Mutating an antibody Fv against an Hpt domain-containing protein

Target sequence: MQDISPTVDFPYLEGFAAGDFVVIDAVLGLFCEQAQIWMALLETDGDQWIDAVHTIKGAARGIGAFPLGEACERAEAVGPAGIGAVRRALDAALLEVEAYRQGLAVRQA

Starting Fv: VH: QVQLQQSGAELVRPGTSVKVSCKASGYTFTDYLMEWIKQRPGQGLEWIGVIDPEDGKKNYNEKFRVKATLTADKSSSTAYMQLSSLTSDDSAVYFCARDILEYWGQGTLVTVSA VL: DIVMTQAAPSVPVTPGESVSISCRSSKSVVNSDGTNNLFWFLQRPGQSPQVLIYRASNRASGVPDRFSGSGSGTAFTLRISRVEAEDVGVYYCMQTVQGPYTFGSGTRLEIK

Structure prediction before any mutation:
């Protein structure tokens, strides 16, 4: 399915936060911190990935990482076969978030 | 120019096995899930299951969990579906399709004949 | 499993006229973000299926705007305006909210 959404839709997030970049950076920082925990849970055997995927879906949609949200939705439908796609989409979102946050730090400096 | 090229038609005897191949080109094989679909002549479509070619993890429609075995070979960019213990109910066209059925192979006719 | 029902096995149409094809699901196909995980496919004679509409109302790339999808929850409609000869084939709906993915039985569009 062609999805024209960017890896992270930062204009969406900026609009939602009314351009408050301190709040935006704080929200993105929490996403980055949580992502380390989520990556570990996605690699475990058993059912721990189920709750992690559900949580990642909500977080992804909250920051505008819509392709990551869709990967999570697919994993909820097809099970463990979808976990690899979630990991790849989470890695991509993290790279974009980190680059964006570095841009915010330059503006403050 | 995404292409999924499936192996040719198969005429097989009941009780045997058959392996259908699906060779991918025009994209990075390990970036997308591969799905398999069954269509009996004049009948609808049934989703068989899905495989992630990157790590080999798979999920099956329970109806096909014993019948079908999905595998993938990264080095040849080829996905496979093996059907075991064939009966006349397995006579169908089988499709591979990439990631939420966006791109489809041309189909492989399997005919199980005594 | 979610059962997808297409009540009409075939629909005859005169070229240039419009037609609607219905699909119902046994359970809601709305996911937790409010989107409808309902897809429409066309299988032309001798060809593989192709996606026409994703998530109930979004046309796939290259699909003419005379195809439109509507509906929500458990009831969906594909509308084809100004039907052309190339539109002949079997139309399937499919849900992706819950595994296994399931298809309707198909509706054949026939030129009369």

The site on this Hpt domain-containing protein was largely helical. A nonpolar patch at Ala77, Val78 and Pro80 lay among acidic Glu70 and Glu73 and basic Lys57, Arg61, Arg74, Arg87 and Arg88, with the N-terminal Met1 also within reach.

Antibody residues carry HC or LC for the heavy or light chain, and unprefixed residues are the target's. Numbering is sequential along each chain. All structures and binding outcomes were computed, and none was tested experimentally. Each design was built on and compared with the reference, the best design so far, initially the starting Fv.

1. The sequence containing HC p.Ile100Gln / LC p.Val97Trp / LC p.Gln98Trp was predicted to bind more loosely. HC Gln100 still lay against Arg74, and neither tryptophan found much to touch. The backbone hydrogen bond from LC Gly99 to Ala77 disappeared, perhaps because its bulky new neighbours disturbed the loop, and bonds to Gln2 and Lys57 went too.

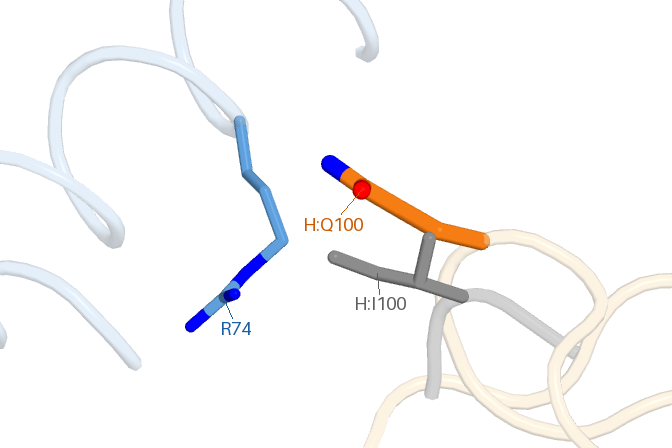
HC p.Ile100Gln beside Arg74, with the old side chain gray, the new one orange and target residues blue. Each close-up shows one of several predicted models, with close polar atoms joined by dashes; a bond that most other predictions lack is treated as absent in the text.

2. Once HC p.Lys57Tyr / HC p.Glu102Asp / LC p.Gln98His was introduced, the Fv became a far weaker predicted binder. HC Lys57 had rested on Pro80, and HC Glu102 had hydrogen-bonded to the backbone of Met1 and Gln2. A shorter aspartate might not reach, but no reliable complex emerged to show this.

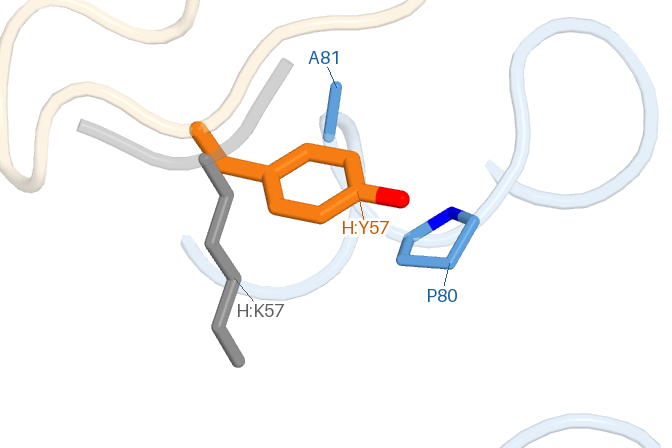
HC p.Lys57Tyr with target Pro80 and Ala81.

3. With HC p.Val50Ile / HC p.Asp52Val / HC p.Asp99Trp swapped in, the Fv ended up a much weaker binder in the model. Its placement was uncertain. HC Val50 had touched Val78, while HC Asp52 and HC Asp99 had paired with Arg88 and Arg74, respectively. Hydrophobic replacements for the acids probably left those charges poorly compensated.

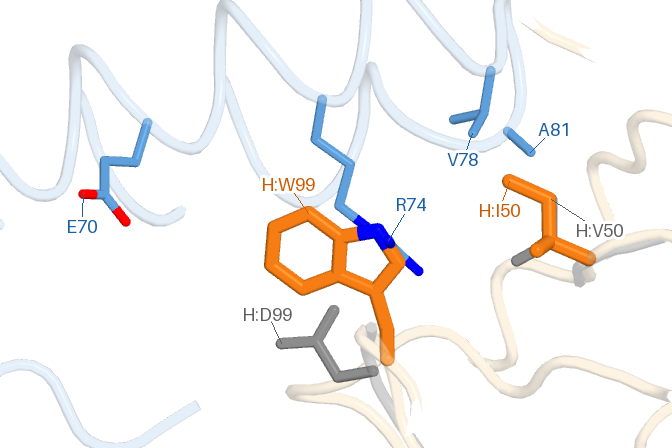
HC p.Asp99Trp / HC p.Val50Ile overlaid on the reference pose, with Glu70, Arg74, Val78 and Ala81.

4. The LC p.Asn31Asp / LC p.Arg55Asp / LC p.Gly99Arg variant suffered a large loss of predicted affinity. LC Asn31 and LC Arg55 had both engaged Glu73, so acids there would plausibly repel it. Arginine may also have crowded the backbone contact with Ala77, though the geometry was too uncertain to tell.

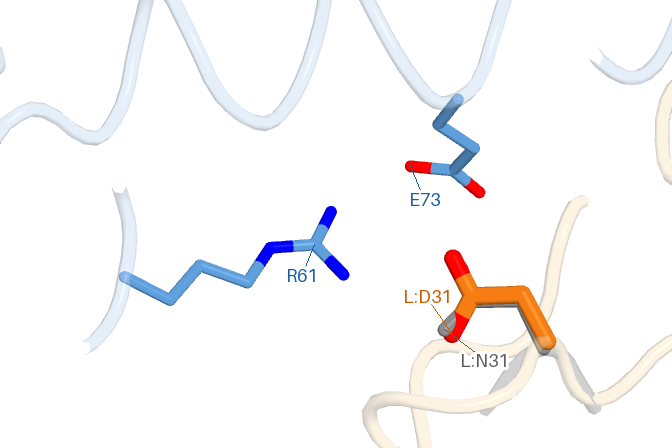
LC p.Asn31Asp overlaid on the reference pose, with Arg61 and Glu73.

5. Following HC p.Asp55Ser / HC p.Lys57Glu / LC p.Asp33Ser, the Fv was computed to bind more weakly. LC residue 33 escaped a like-charge approach to Glu73 but traded its Arg61 salt bridge for a hydrogen bond to Lys57. HC residue 57 shifted from Pro80 to Ala81, and HC Ser55 made no lasting contact. The cost could not be assigned to any one mutation.

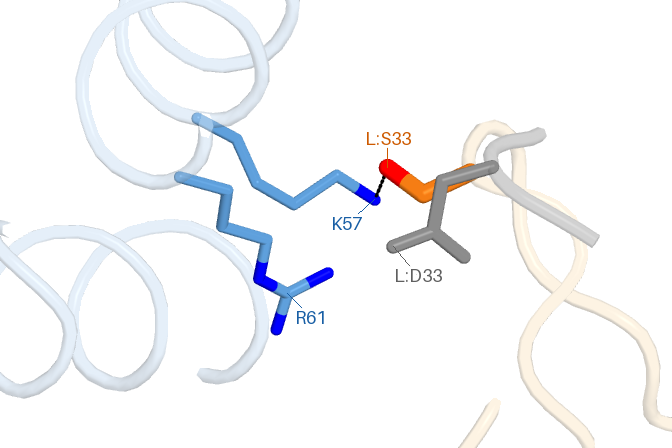
LC p.Asp33Ser with target Lys57 and Arg61, the old binder overlaid on the new pose.

6. For predicted binding, HC p.Asp52Leu / HC p.Ile100Leu / LC p.Arg55Glu was strongly detrimental. HC Leu52 settled against Gly84 in place of the Arg88 salt bridge, and the charge reversal at LC residue 55 abolished pairing with Glu73. HC Leu100 preserved the packing against Arg74, so the lost ion pairs seemed the likelier cause.

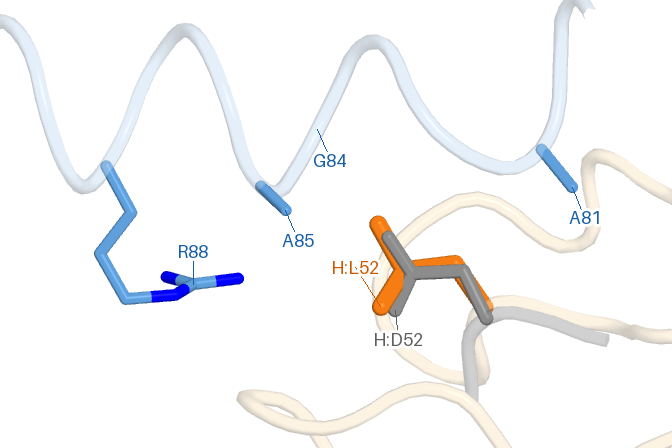
HC p.Asp52Leu among Ala81, Gly84, Ala85 and Arg88.

7. The sequence containing HC p.Lys57Arg / HC p.Ile100Val / LC p.Tyr54Trp bound about as tightly as the reference in the model. HC Arg57 kept the Pro80 contact and reached Ile83, HC Val100 touched Met1 instead of Arg74, and LC Trp54 covered Met1 as the tyrosine had. Each mutation conserved side-chain character, and none was carried forward.

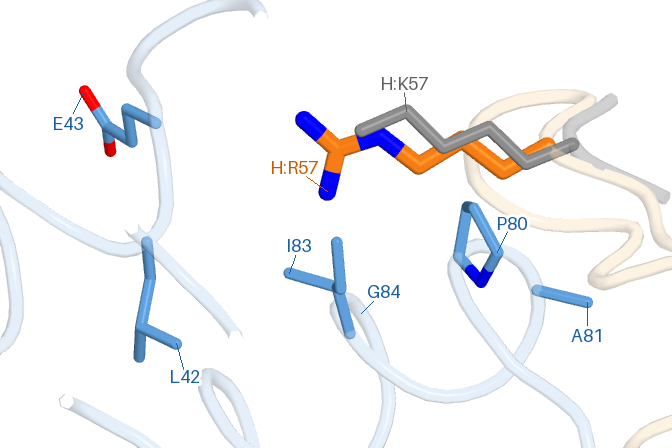
HC p.Lys57Arg near Pro80, Ala81, Ile83 and Gly84.

8. Once HC p.Lys58Arg / LC p.Asn31Leu / LC p.Asn37Met was introduced, the Fv became a weaker predicted binder. Both asparagines had hydrogen-bonded to Glu73. LC Leu31 could only lean on it and LC Met37 lost contact, probably leaving the carboxylate short of donors. LC Ser32 also let go of Lys57, while HC residue 58 remained peripheral.

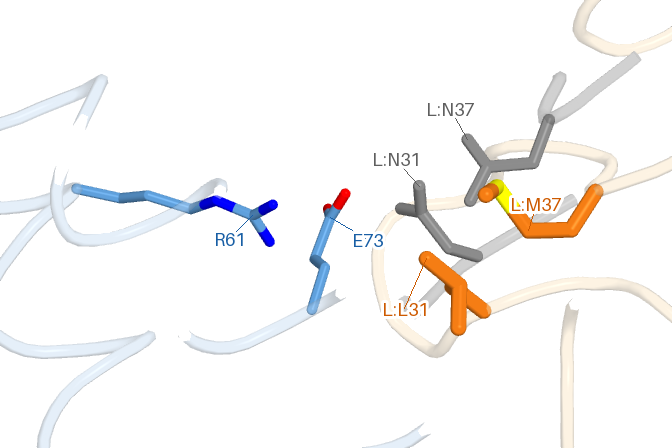
LC p.Asn31Leu / LC p.Asn37Met with Arg61 and Glu73.

9. With HC p.Asp52Ile / HC p.Glu102Ile / LC p.Asn31Arg / LC p.Asn37Ala swapped in, modelled binding ended up far weaker. The Fv could not be placed reliably. The original residues had made polar contacts with Arg88, the N-terminal backbone and Glu73, so several parts of the interface were presumably undermined together.

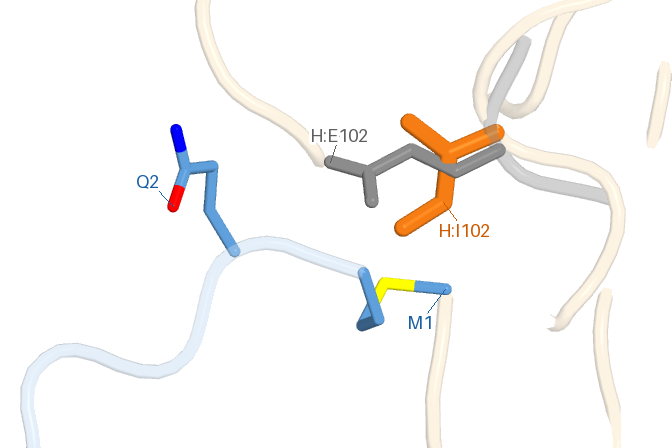
HC p.Glu102Ile overlaid on the reference pose, with Met1 and Gln2.

10. The HC p.Leu33Phe / LC p.Asn37Pro / LC p.Gly99Phe / LC p.Tyr101Phe variant lost predicted affinity. HC Phe33 extended its reach beyond Arg74 to Val78, Gly82 and Ala85, and both new LC phenylalanines touched Val78. However, Glu73 lost its bonds to LC residues 37 and 55, and the backbone bond to Ala77 vanished. Extra packing and new polar contacts with Arg74 and Arg88 apparently did not compensate.

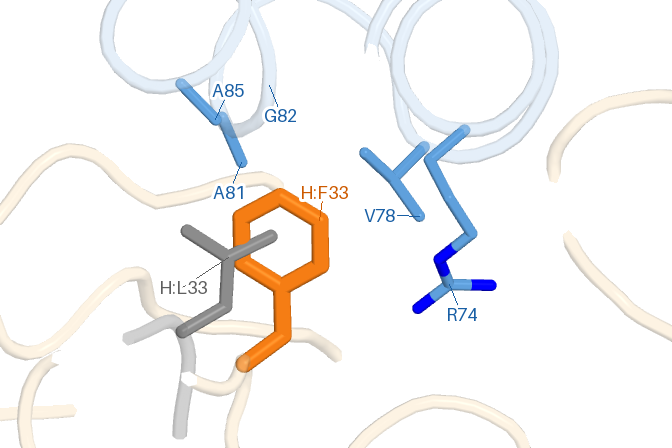
HC p.Leu33Phe with Arg74, Val78, Ala81, Gly82 and Ala85.

11. Following LC p.Ser32Asp / LC p.Asn37Arg / LC p.Ala60Glu, the Fv was predicted to bind more strongly and became the reference. LC Asp32 turned a hydrogen bond to Lys57 into salt bridges with Lys57 and Arg61. LC Arg37 likewise replaced a hydrogen bond to Glu73 with bridges to Glu70 and Glu73, while LC Arg55 left Glu73 and was paired with Glu70. LC Glu60 reached the Met1 backbone from a previously idle position. Better charge matching probably outweighed the new like-charge approaches, including that of LC Asp33 to Glu70.

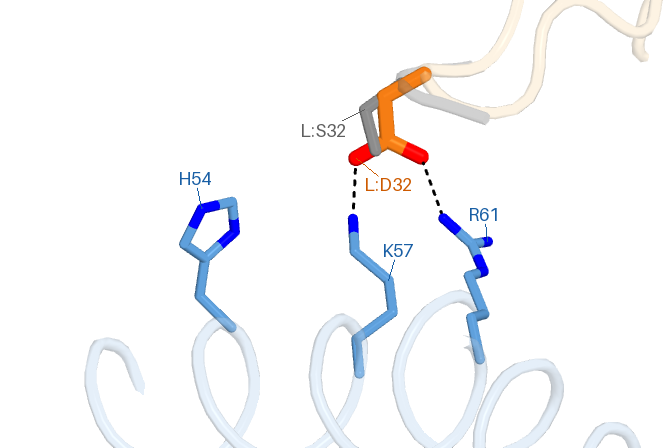
LC p.Ser32Asp with target His54, Lys57 and Arg61.

12. For computed binding, HC p.Asp52Thr / LC p.Tyr54Gln / LC p.Gly99Asn / LC p.Tyr101Leu was severely detrimental. The mutations removed an acid facing Arg88, aromatic rings against Met1 and Val78, and the glycine bonded to Ala77. Without a trustworthy complex, any of these could have been responsible.

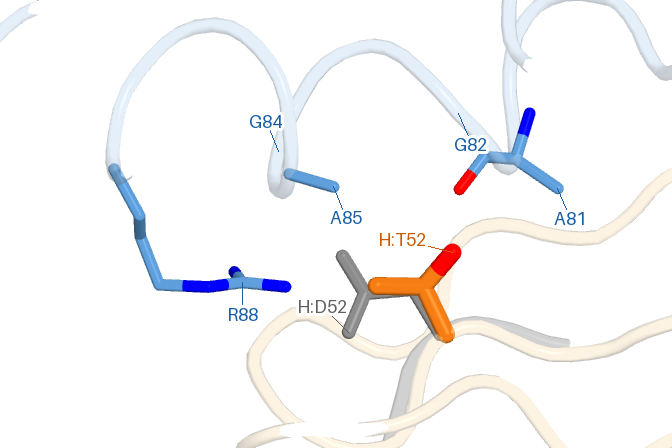
HC p.Asp52Thr overlaid on the reference pose, with Ala81, Gly84, Ala85 and Arg88.

13. The sequence containing HC p.Asp31Trp / HC p.Asp55Ala / LC p.Glu60Ile / LC p.Val97Phe was predicted to bind far more loosely. HC Trp31 lay against Arg88, but acids near Arg87 and Arg88 were gone, and LC Phe97 only grazed Ala77. LC Ile60 lost the hydrogen bond to Met1, which also slipped away from HC Glu102 and LC Phe39. A looser N-terminus may have contributed, though the contacts hardly explained so large a drop.

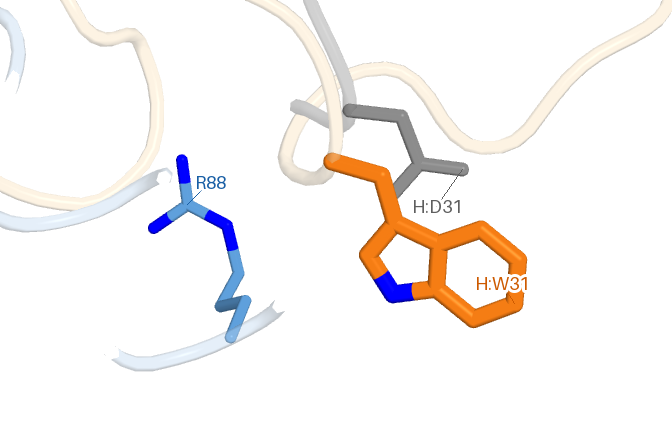
HC p.Asp31Trp beside Arg88.

14. Once HC p.Thr30Glu / HC p.Asp52Leu / HC p.Ile100Lys / HC p.Glu102Tyr was introduced, the Fv became a weaker binder in the model. HC Lys100 gained a salt bridge to Glu70, HC Tyr102 covered Met1 and Gln2, and HC Glu30 found no partner. HC Leu52 again gave up Arg88 for Gly84, a plausible cost even though HC Asp31 now paired with that arginine.

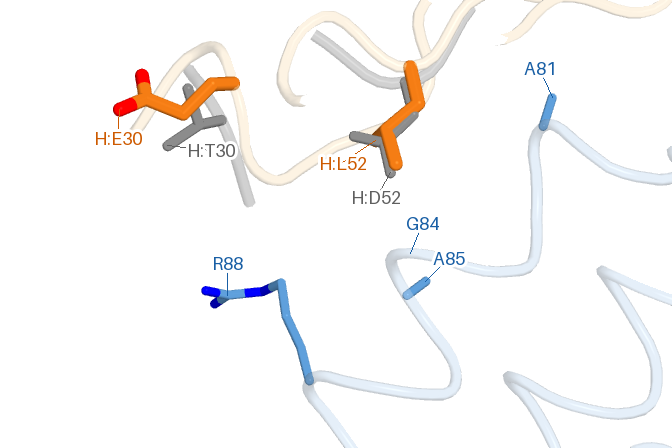
HC p.Asp52Leu / HC p.Thr30Glu with Ala81, Gly84, Ala85 and Arg88.

15. With HC p.Asp55Ser / HC p.Glu102Gly / LC p.Arg55Phe / LC p.Tyr101Val swapped in, the Fv ended up a much weaker predicted binder. No dependable binding mode emerged. LC Arg55 had paired with Glu70, LC Tyr101 had hydrogen-bonded to Arg74 while covering Val78, and HC Glu102 had touched Met1. Their replacements seemed ill suited to those roles.

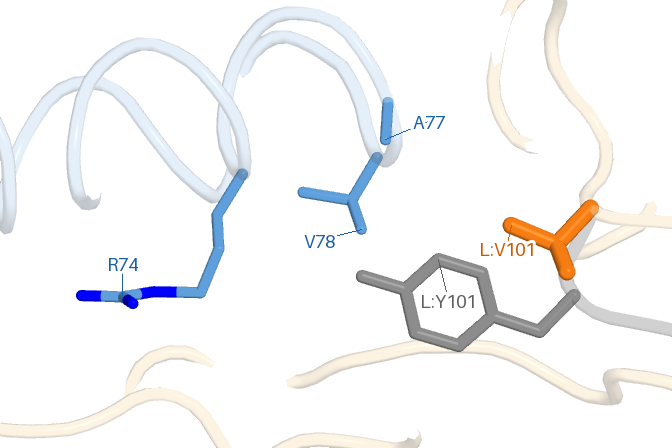
LC p.Tyr101Val with Arg74, Ala77 and Val78.

16. The HC p.Glu54Asp / HC p.Ile100Leu / LC p.Asp33Ala / LC p.Val97Ile variant gained predicted affinity and became the reference. HC Glu54 had merely rested against Arg88 in the previous reference, whereas the shorter aspartate formed salt bridges with Arg87 and Arg88. LC Ala33 removed an acid close to Glu70 and Glu73. Unlike in design 5, LC Asp32 was there to pair with Arg61, which may have made that acid dispensable. HC Leu100 kept the contacts with Met1 and Arg74, LC Ile97 stayed marginal, and HC Glu35 lost its bridge to Arg74.

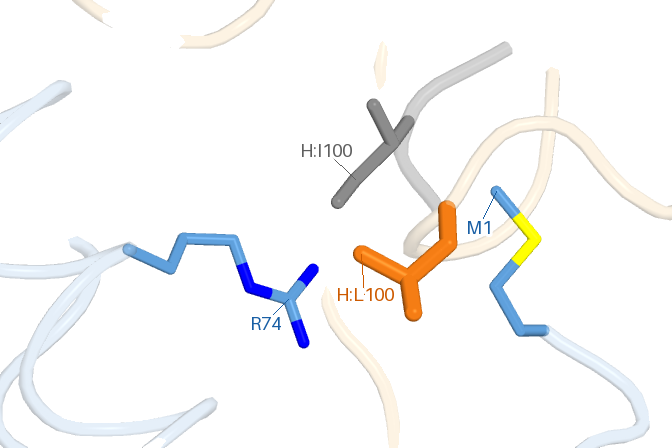
HC p.Ile100Leu with Met1 and Arg74.

Design 16 was the best overall, with a confidently modelled interface and far better predicted binding than the start. It carried HC p.Glu54Asp / HC p.Ile100Leu and LC p.Ser32Asp / LC p.Asp33Ala / LC p.Asn37Arg / LC p.Ala60Glu / LC p.Val97Ile.

Final Fv: VH: QVQLQQSGAELVRPGTSVKVSCKASGYTFTDYLMEWIKQRPGQGLEWIGVIDPDDGKKNYNEKFRVKATLTADKSSSTAYMQLSSLTSDDSAVYFCARDLLEYWGQGTLVTVSA VL: DIVMTQAAPSVPVTPGESVSISCRSSKSVVNDAGTNRLFWFLQRPGQSPQVLIYRASNRESGVPDRFSGSGSGTAFTLRISRVEAEDVGVYYCMQTIQGPYTFGSGTRLEIK

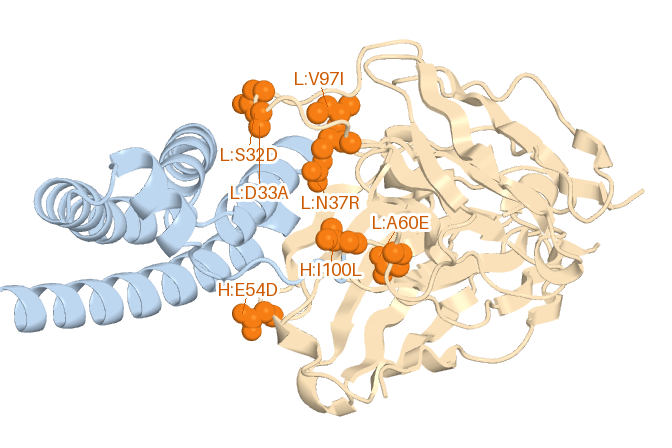
The final complex, with the target pale blue, the binder pale orange and side chains that differ from the start as orange spheres.

The predictions favored local charge matching around a modest nonpolar centre, although mutations always came in groups and individual roles remained inferences. Acids suited HC 52 and HC 54 opposite Arg88 and its neighbour Arg87, HC 99 opposite Arg74, and LC 32 opposite Lys57 and Arg61. The Glu70 and Glu73 patch was best met by arginines at LC 37 and LC 55 and the amide of LC Asn31, with a small neutral residue at LC 33 once LC Asp32 was present.

In the centre, the favored arrangement kept HC Trp47, HC Val50, HC Asn59 and LC Tyr101 around Val78, with LC Gly99 bonded to the Ala77 backbone. An aliphatic residue at HC 100, an aromatic at LC 54 and glutamate at LC 60 suited the target's N-terminus. The predictions argued against acids facing Glu73, bulky aromatics at LC 97 to 99, and trading salt bridges or hydrogen bonds for hydrophobic bulk.